# Side-chain replacements in an antibody Fv designed against a tail assembly chaperone

Target, tail assembly chaperone: MKEITKKIEYKGNEYKLVFNLNVMEEIQNKYGTVARWGEITDGGKKNEPNIKALRFGITCMINEGIEIDNDEKGTDIPLLTEKQVGRIISELGIEEVAEQMQSAVVDSTKSSEKNS

Starting Fv, numbered sequentially along each chain: VH: EVQLQESGPSLVKPSQTLSLTCSVTGDSRSSGALSWIRKFPGNKLEYMGYISYFGITNYHPSLKSRISITRDTSKNQHYLQLSSVTTEDTATYYCANSPLAYWGEGTLVTVSA VL: DIVLTQSPATLSVTPGDSVSLSCRASQSISNALHWYQQKSHESPRLLIKYANELESGIPSRFSGSGSGTDFTLSINSVETEDFGMYFCQQSLLFLYTFGGGTKLEIK

Computed backbone of the complex, before any changes:
């Protein structure tokens, strides 16, 4: 049906990857622009992904999903730290998590253009 | 320093598949992310798509049904396949490193009966 | 799909003139806008990245400005070697497109 939300599963928990204005703002505050962040997580000029930048973006996307669910359901599920996200990436594999992240970003933009 | 070179046939018949290779040298460890761009006879550029460091492809929507971008990281080569070509696919084809600071010399492909 | 509209399509000038080329995006792309020059029989050459960052080796007569949807490439005192095509390109989050180009030609 709708293919807007990507997610990852870790130890029985399901984490939605949300890419919206709040996430863009957090990334912008740390990396200057979302485009530059995308470049360095995707290999940039050196073609070697910046792991810290990748983890930060994934953390922002997971935590936005948690906050949205908490607001909608009246829950108080705690946000993840970057170190907790780092452990998730290490266990699931960096290539798999990066693929889900990039797909979520692209789908977020495509869904907006199609539905508008 | 990164050096890019396109290669492949200069003439392709309509309905066939266009196949091009981009060879990357100068920094062989960094051959992951690469874009394909073409220039039409009217001096118009089209970003065709790219393959990311992680092997994820993103294609121009108008080409999505006909395009395939793949790579062989052990050979530092990237490949473009465009199926069911027509004369409107006649163009100069370039590969370029992201964020498009390094470009190949380009190769002209003519689609003609 | 983000559309970039460049204007004018053709700009005829005399060497020494100062010119501005426009690129307008169909939605905000922040500063993820890059400018390229392409002369006959050459590959495109990156001039400006991220709206206003001059690429190494590019003459300082080139400059860029803008953000969001409206971007400008400026050439202060055009030289004979500057004639050719100019393209803008956006790189917002893995979704890259080119503008239609502006031809800078001698009057």
């Amino acid at each position: 049906m709708k293919e807007i939300t990507k997610k990852i599963e870790y130890k029985g928990n399901e984490y939605k990857l949300v890419f919206n204005l709040n996430v863009m703002e957090e990334i912008q505050n740390k990396y200057g622009t979302v485009a530059r962040w995308g470049e360095i997580t995707d290999g940039g000029k050196k073609n070697e992904p910046n792991i810290k930048a990748l983890r930060f973006g994934i953390t922002c996307m997971i935590n936005e999903g948690i906050e949205i669910d908490n607001d909608e359901k009246g829950t108080d599920i705690p946000l993840l730290t970057e170190k907790q996200v780092g452990r998730i990436i290490s266990e699931l594999g960096i290539e798999e998590v990066a693929e889900q992240m990039q797909s979520a970003v692209v789908d977020s933009t495509k869904s907006s253009e199609k539905n508008s | 320093e990164v050096q890019l070179q396109e290669s492949g046939p200069s003439l392709v018949k309509p309905s066939q598949t266009l196949s091009l290779t981009c060879s990357v040298t100068g920094d062989s460890r960094s051959s992951g992310a690469l874009s394909w761009i073409r220039k039409f006879p009217g001096n118009k550029l089209e970003y065709m798509g790219y393959i990311s460091y992680f092997g994820i492809t993103n294609y121009h929507p108008s080409l999505k049904s006909r395009i395939s971008i793949t790579r062989d990281t052990s050979k530092n080569q990237h490949y473009l396949q465009l199926s069911s070509v027509t004369t409107e696919d006649t163009a100069t084809y370039y590969c370029a490193n992201s964020p498009l600071a390094y470009w190949g010399e380009g190769t002209l492909v003519t689609v003609s009966a | 799909d983000i559309v970039l509209t460049q204007s004018p399509a053709t700009l005829s000038v005399t060497p020494g003139d100062s010119v501005s080329l426009s690129c307008r995006a169909s939605q905000s792309i922040s500063n993820a806008l890059h400018w390229y020059q392409q002369k006959s029989h050459e590959s495109p050459r990156l001039l400006i990245k991220y709206a206003n960052e001059l690429e190494s080796g590019i003459p300082s007569r080139f400059s860029g400005s803008g953000s969001g949807t409206d971007f400008t490439l400026s050439i202060n005192s055009v030289e004979t070697e500057d004639f050719g095509m100019y393209f803008c390109q956006q790189s917002l989050l893995f979704l890259y497109t080119f503008g239609g180009g502006t031809k800078l030609e001698i009057k």

All structures and binding outcomes described here were predicted computationally, and none was measured.

## 1. Heavy-chain I56L + N58I + light-chain L93E

The starting design was the initial reference. Heavy-chain I56 lay against target E99 and Q102, heavy-chain N58 grazed target Q102 and V106, and light-chain L93 contacted target F19, V34 and V105. With these replacements, the modelled complex seemed more loosely bound, and the reference was kept. No reliable pose emerged. Placing glutamate against a hydrophobic patch was a plausible cause, but was not tested alone.

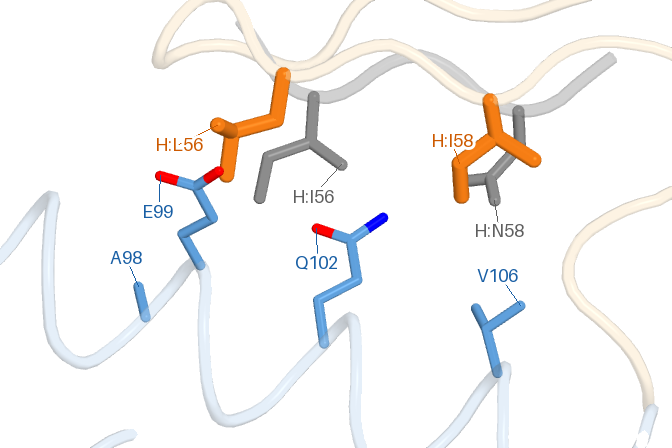
Heavy-chain I56L + N58I overlaid on the reference pose near target A98, E99, Q102 and V106, with old side chains gray, new ones orange and target residues blue. The close-ups each come from a single predicted structure, whose polar contacts are dashed; the description keeps to bonds found in a majority of the models.

## 2. Light-chain F94Y

Light-chain F94 sat among target G38, D42, Q102, V105 and V106. Predicted binding improved with tyrosine, and this variant became the reference. The ring kept those contacts and added a hydrogen bond to target T41, suggesting that the hydroxyl found a polar partner without disturbing the packing.

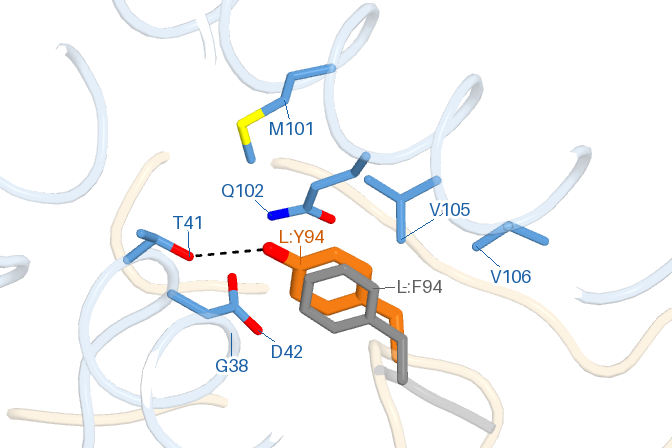
Light-chain F94Y among target G38, T41, D42, Q102, V105 and V106.

## 3. Heavy-chain R29N

Heavy-chain R29 had no persistent target contact. Computed affinity was essentially flat, so arginine stayed. Asparagine brushed target K45 and K46. Heavy-chain S52 and Y53 gained contacts around target D42, while heavy-chain Y53 and F54 left target P49, so gains and losses may have cancelled.

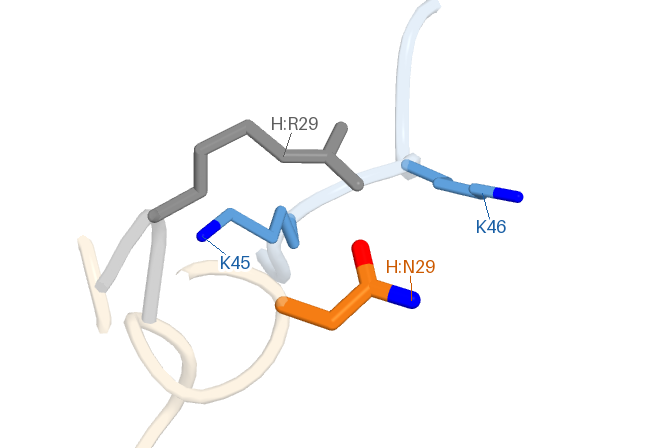
Heavy-chain R29N near target K45 and K46, with the reference overlaid on the new pose.

## 4. Heavy-chain S52N + light-chain S30R + Y50R

Heavy-chain S52 and light-chain S30 lightly touched target D42 and T33, respectively. Light-chain Y50 rested against target R36 and hydrogen-bonded to target E39. Introducing the replacements was predicted to weaken binding greatly, and they were discarded. The pose was uncertain, but exchanging a ring for a positive charge beside target R36 could have cost packing and added repulsion.

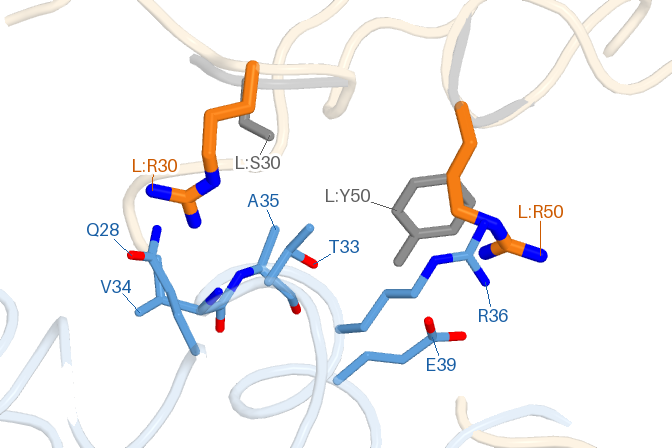
Light-chain S30R + Y50R overlaid on the reference pose near target Q28, T33, R36 and E39.

## 5. Heavy-chain F54I

Heavy-chain F54 contacted target P49 and I94. With isoleucine, the binder was expected to fall far short of the reference, which was retained. No dependable pose was found. Hydrophobicity alone appeared insufficient, perhaps because a branched side chain lacked the ring's reach and flat face.

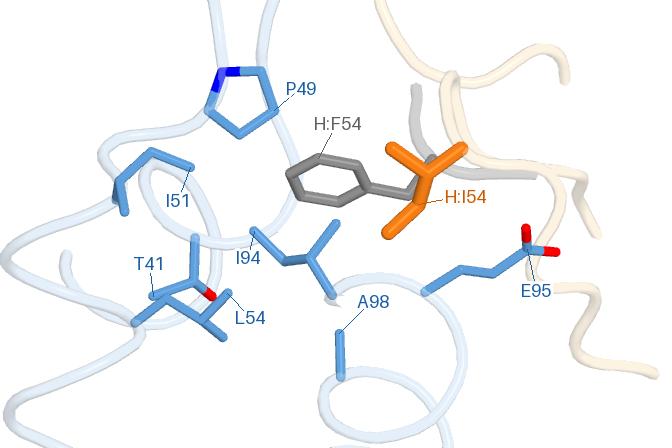
Heavy-chain F54I overlaid on the reference pose near target P49, L54, I94 and A98.

## 6. Heavy-chain Y102I + light-chain Y94E

Heavy-chain Y102 lay against target K45, while light-chain Y94 hydrogen-bonded to target T41 and contacted target G38, D42, Q102, V105 and V106. The variant was predicted to hold the target far more weakly and was dropped. Its contacts could not be assigned. Both rings were lost, and glutamate may have been repelled by target D42.

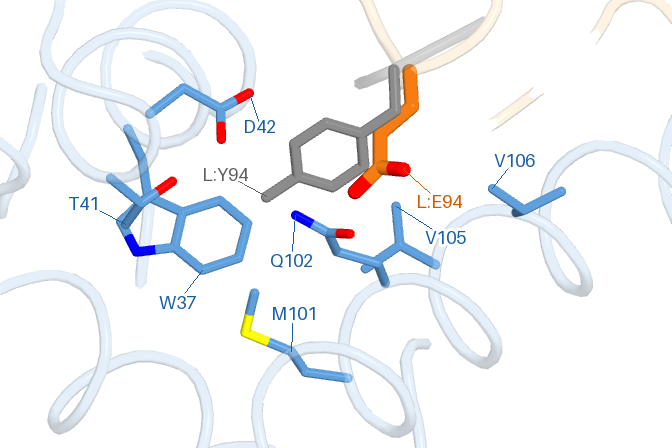
Light-chain Y94E with target T41, D42, Q102, V105 and V106.

## 7. Heavy-chain G55R + light-chain Y94E + L95H

Heavy-chain G55 made no stable contact, light-chain Y94 occupied the site just described, and light-chain L95 touched target T109. The modelled complex seemed much more loosely bound, leaving the reference in place. Again the pose was unresolved. Sharing light-chain Y94E with the previous variant made that replacement a likely contributor, although neither variant isolated it.

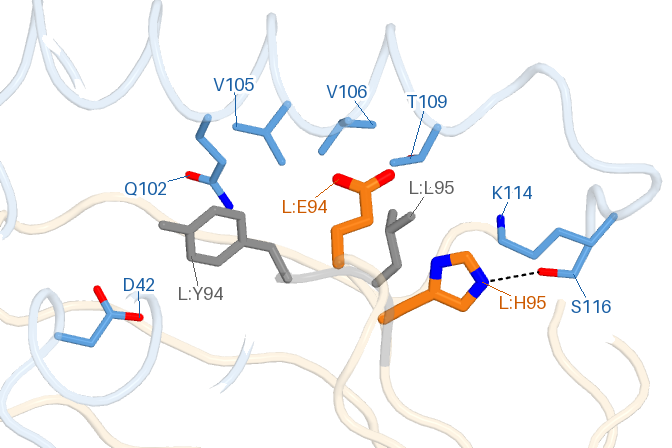
Light-chain Y94E + L95H with target D42, V105, V106 and T109.

## 8. Heavy-chain I56V

Heavy-chain I56 rested on target E99. Relative to the reference, predicted binding improved, and valine was carried forward. It contacted target A98, E99 and Q102, so the smaller side chain may have let the loop sit closer to that helix. Heavy-chain Y53 also gained a backbone hydrogen bond with target D42, although the same bond had brought no net benefit in variant 3.

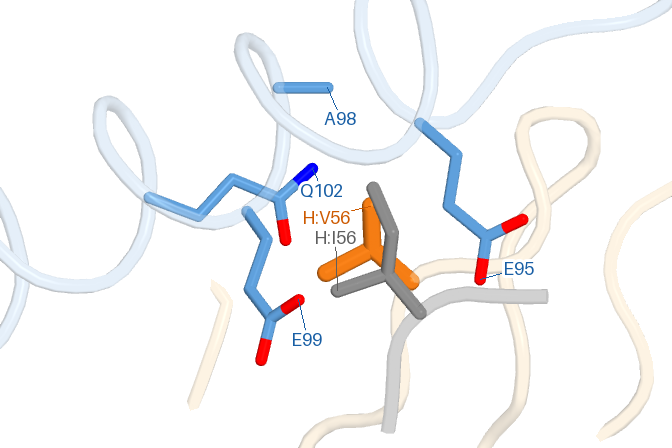
Heavy-chain I56V beside target E95, A98, E99 and Q102.

## 9. Light-chain Y96M

Light-chain Y96 hydrogen-bonded to target D42. Computed affinity stayed about level, and the replacement was not adopted. Methionine only grazed target D42, suggesting that the hydrogen bond contributed little overall, as can happen when water competes for the same groups.

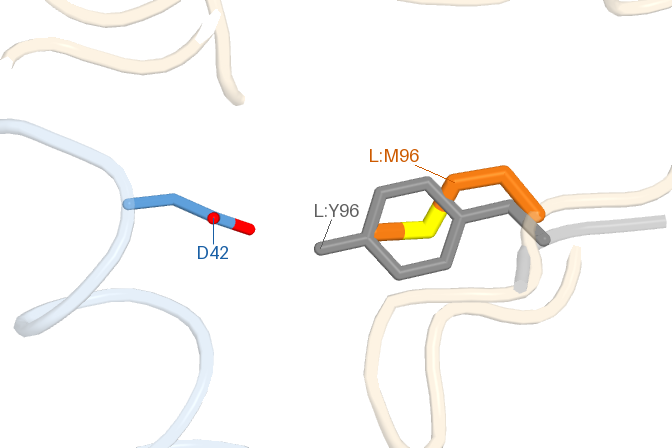
Light-chain Y96M beside target D42.

## 10. Heavy-chain F54Y

Heavy-chain F54 now nestled among target T41, N50, I51, L54 and I94. Introducing tyrosine was predicted to weaken binding, so phenylalanine remained. The new ring lay against target P49 and A98 instead, and heavy-chain Y50, S52 and Y53 lost interactions with target D42. The largely nonpolar pocket probably accommodated the hydroxyl poorly, and a new salt bridge from light-chain E55 to target K45 apparently did not compensate.

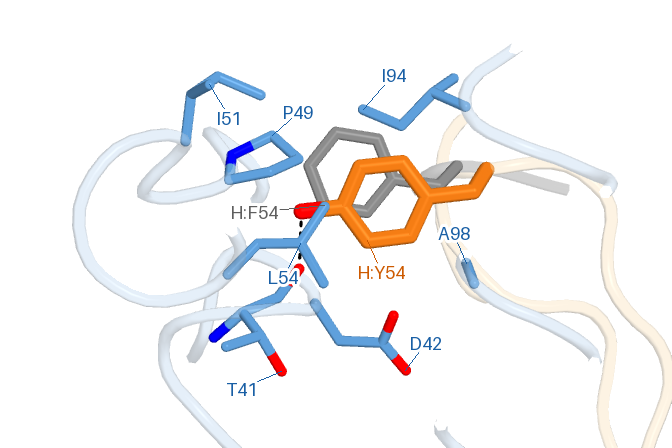
Heavy-chain F54Y with target T41, D42, P49, L54, I94 and A98.

## 11. Heavy-chain F54K

Heavy-chain F54 occupied the same pocket, lined by target I51, L54 and I94. With lysine, the binder was expected to underperform the reference by a wide margin, and the variant was set aside. No trustworthy pose resulted. Losing the ring and bringing a charge to nonpolar surroundings were both likely penalties.

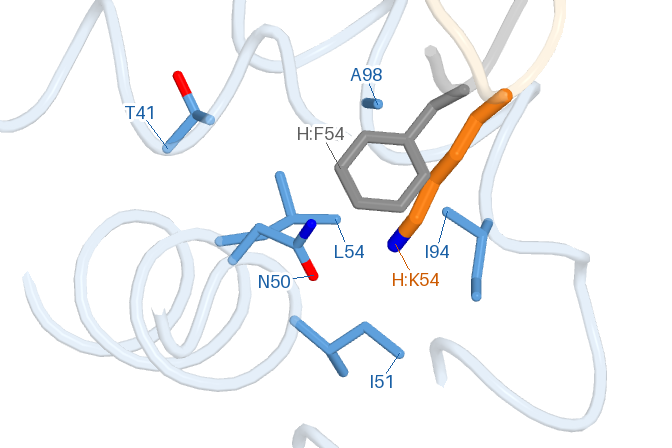
Heavy-chain F54K overlaid on the reference pose near target T41, N50, I51, L54 and I94.

## 12. Heavy-chain A33S + N58I

Heavy-chain A33 skimmed target D42, and heavy-chain N58 hydrogen-bonded to target Q102. This variant was predicted to hold the target more tightly and became the reference. The pose shifted, with serine lightly touching target D42 and N47, isoleucine meeting target V106, and heavy-chain Y53 settling against target D42 and N47. Hydrophobic packing may have outweighed the lost hydrogen bond, but neither replacement could be credited alone. Heavy-chain N58I had also appeared in variant 1, whose loss therefore more likely reflected its other replacements or its different background.

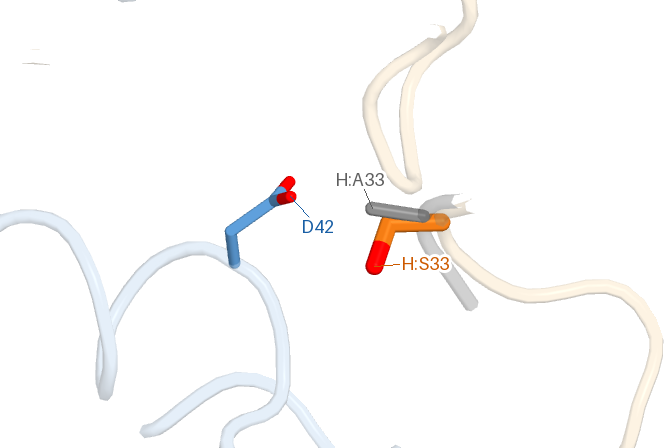
Heavy-chain A33S near target D42, with the earlier binder overlaid on the new pose.

## 13. Heavy-chain I58Y + light-chain Y94R

Heavy-chain I58 contacted target V106, and light-chain Y94 contacted target G38 and V105. With both replaced, the modelled complex seemed far looser, and the reference stood. The variant could not be placed reliably. A bulkier ring, a charge beside the target valines, or both may have disrupted the fit.

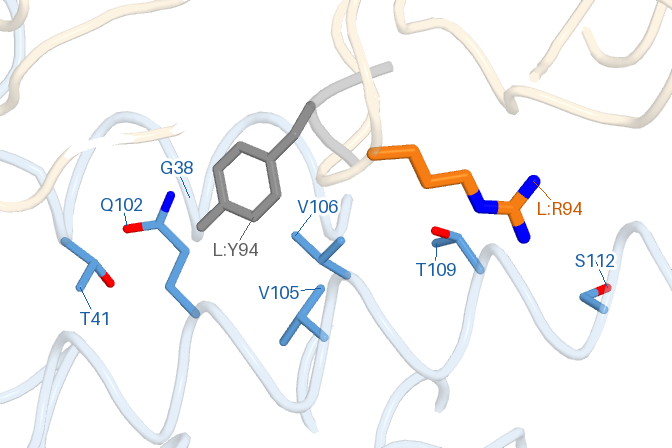
Light-chain Y94R with target G38, T41, Q102, V105 and V106.

## 14. Light-chain N31W + E53D

Light-chain N31 brushed target T33 and R36, while light-chain E53 formed a salt bridge with target R36. Predicted binding deteriorated sharply, and neither replacement was kept. Neither new residue maintained a target contact. Aspartate, one methylene shorter than glutamate, may have failed to reach the arginine, although the bulky tryptophan could also have interfered.

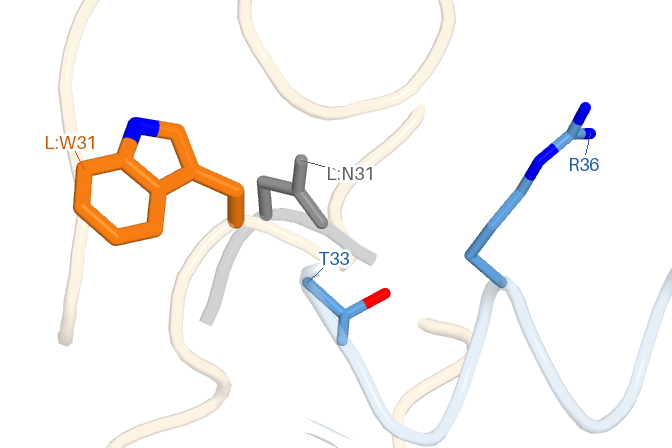
Light-chain N31W with target T33 and R36.

## 15. Heavy-chain S98G + light-chain S30Q + N31T

The old contacts were all marginal: heavy-chain S98 with target G44 and K45, light-chain S30 with target T33, and light-chain N31 with target T33 and R36. Computed affinity rose, and the variant became the reference. Glutamine hydrogen-bonded to target Q28, threonine grazed target T33, and glycine made no lasting contact. Heavy-chain R29 and A101 gained packing against target E48 and K45, respectively. The longer reach of glutamine or a loop adjustment allowed by glycine might explain the gain, but their effects were not separated.

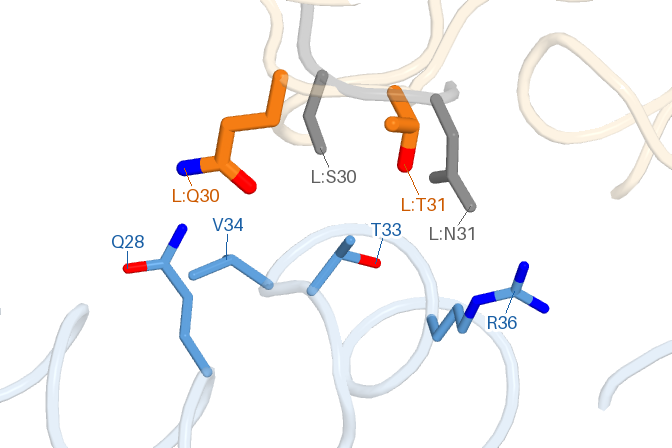
Light-chain S30Q + N31T with target Q28, T33, V34 and R36.

## Final design and target preferences

Variant 15 was the best overall and was predicted to bind far better than the starting Fv, with a confidently modelled interface. It carried heavy-chain A33S + I56V + N58I + S98G and light-chain S30Q + N31T + F94Y.

Final sequence: VH: EVQLQESGPSLVKPSQTLSLTCSVTGDSRSSGSLSWIRKFPGNKLEYMGYISYFGVTIYHPSLKSRISITRDTSKNQHYLQLSSVTTEDTATYYCANGPLAYWGEGTLVTVSA VL: DIVLTQSPATLSVTPGDSVSLSCRASQSIQTALHWYQQKSHESPRLLIKYANELESGIPSRFSGSGSGTDFTLSINSVETEDFGMYFCQQSLLYLYTFGGGTKLEIK

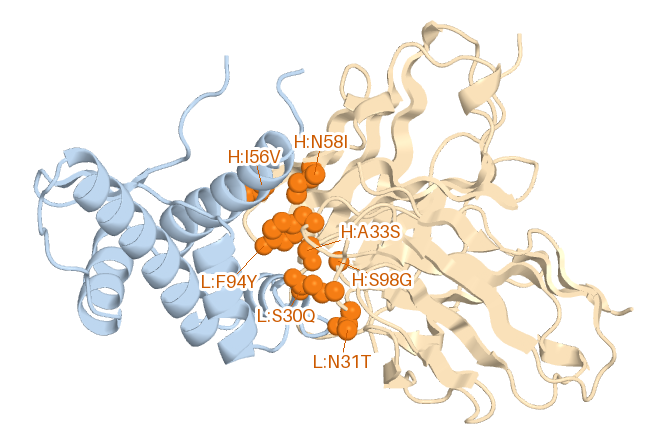
The final complex, with the target pale blue, the binder pale orange and side chains differing from the start as orange spheres.

The predictions favored closely fitted aromatic rings at two sites. At heavy-chain 54, which finally faced target P49, L54, E95 and A98, phenylalanine outperformed isoleucine, tyrosine and lysine. At light-chain 94, against target V105 and V106, tyrosine was preferred, although its hydrogen bond to target T41 did not persist in the final model. Aliphatic residues completed this surface in the favored design: valine at heavy-chain 56, isoleucine at heavy-chain 58 and leucine at light-chain 93.

Around these, the favored model paired heavy-chain Y50 and Y53 with target D42, light-chain Y50 with target R36 and E39, and light-chain Q30 with target Q28. Salt bridges joined light-chain E53 and E55 to target R36 and K45, and heavy-chain R29 to target E48.

The predictions argued against charge at heavy-chain 54. From combined replacements only, they also disfavored charge at light-chain 50, 93 and 94, and tryptophan at light-chain 31 together with a shortened acid at light-chain 53.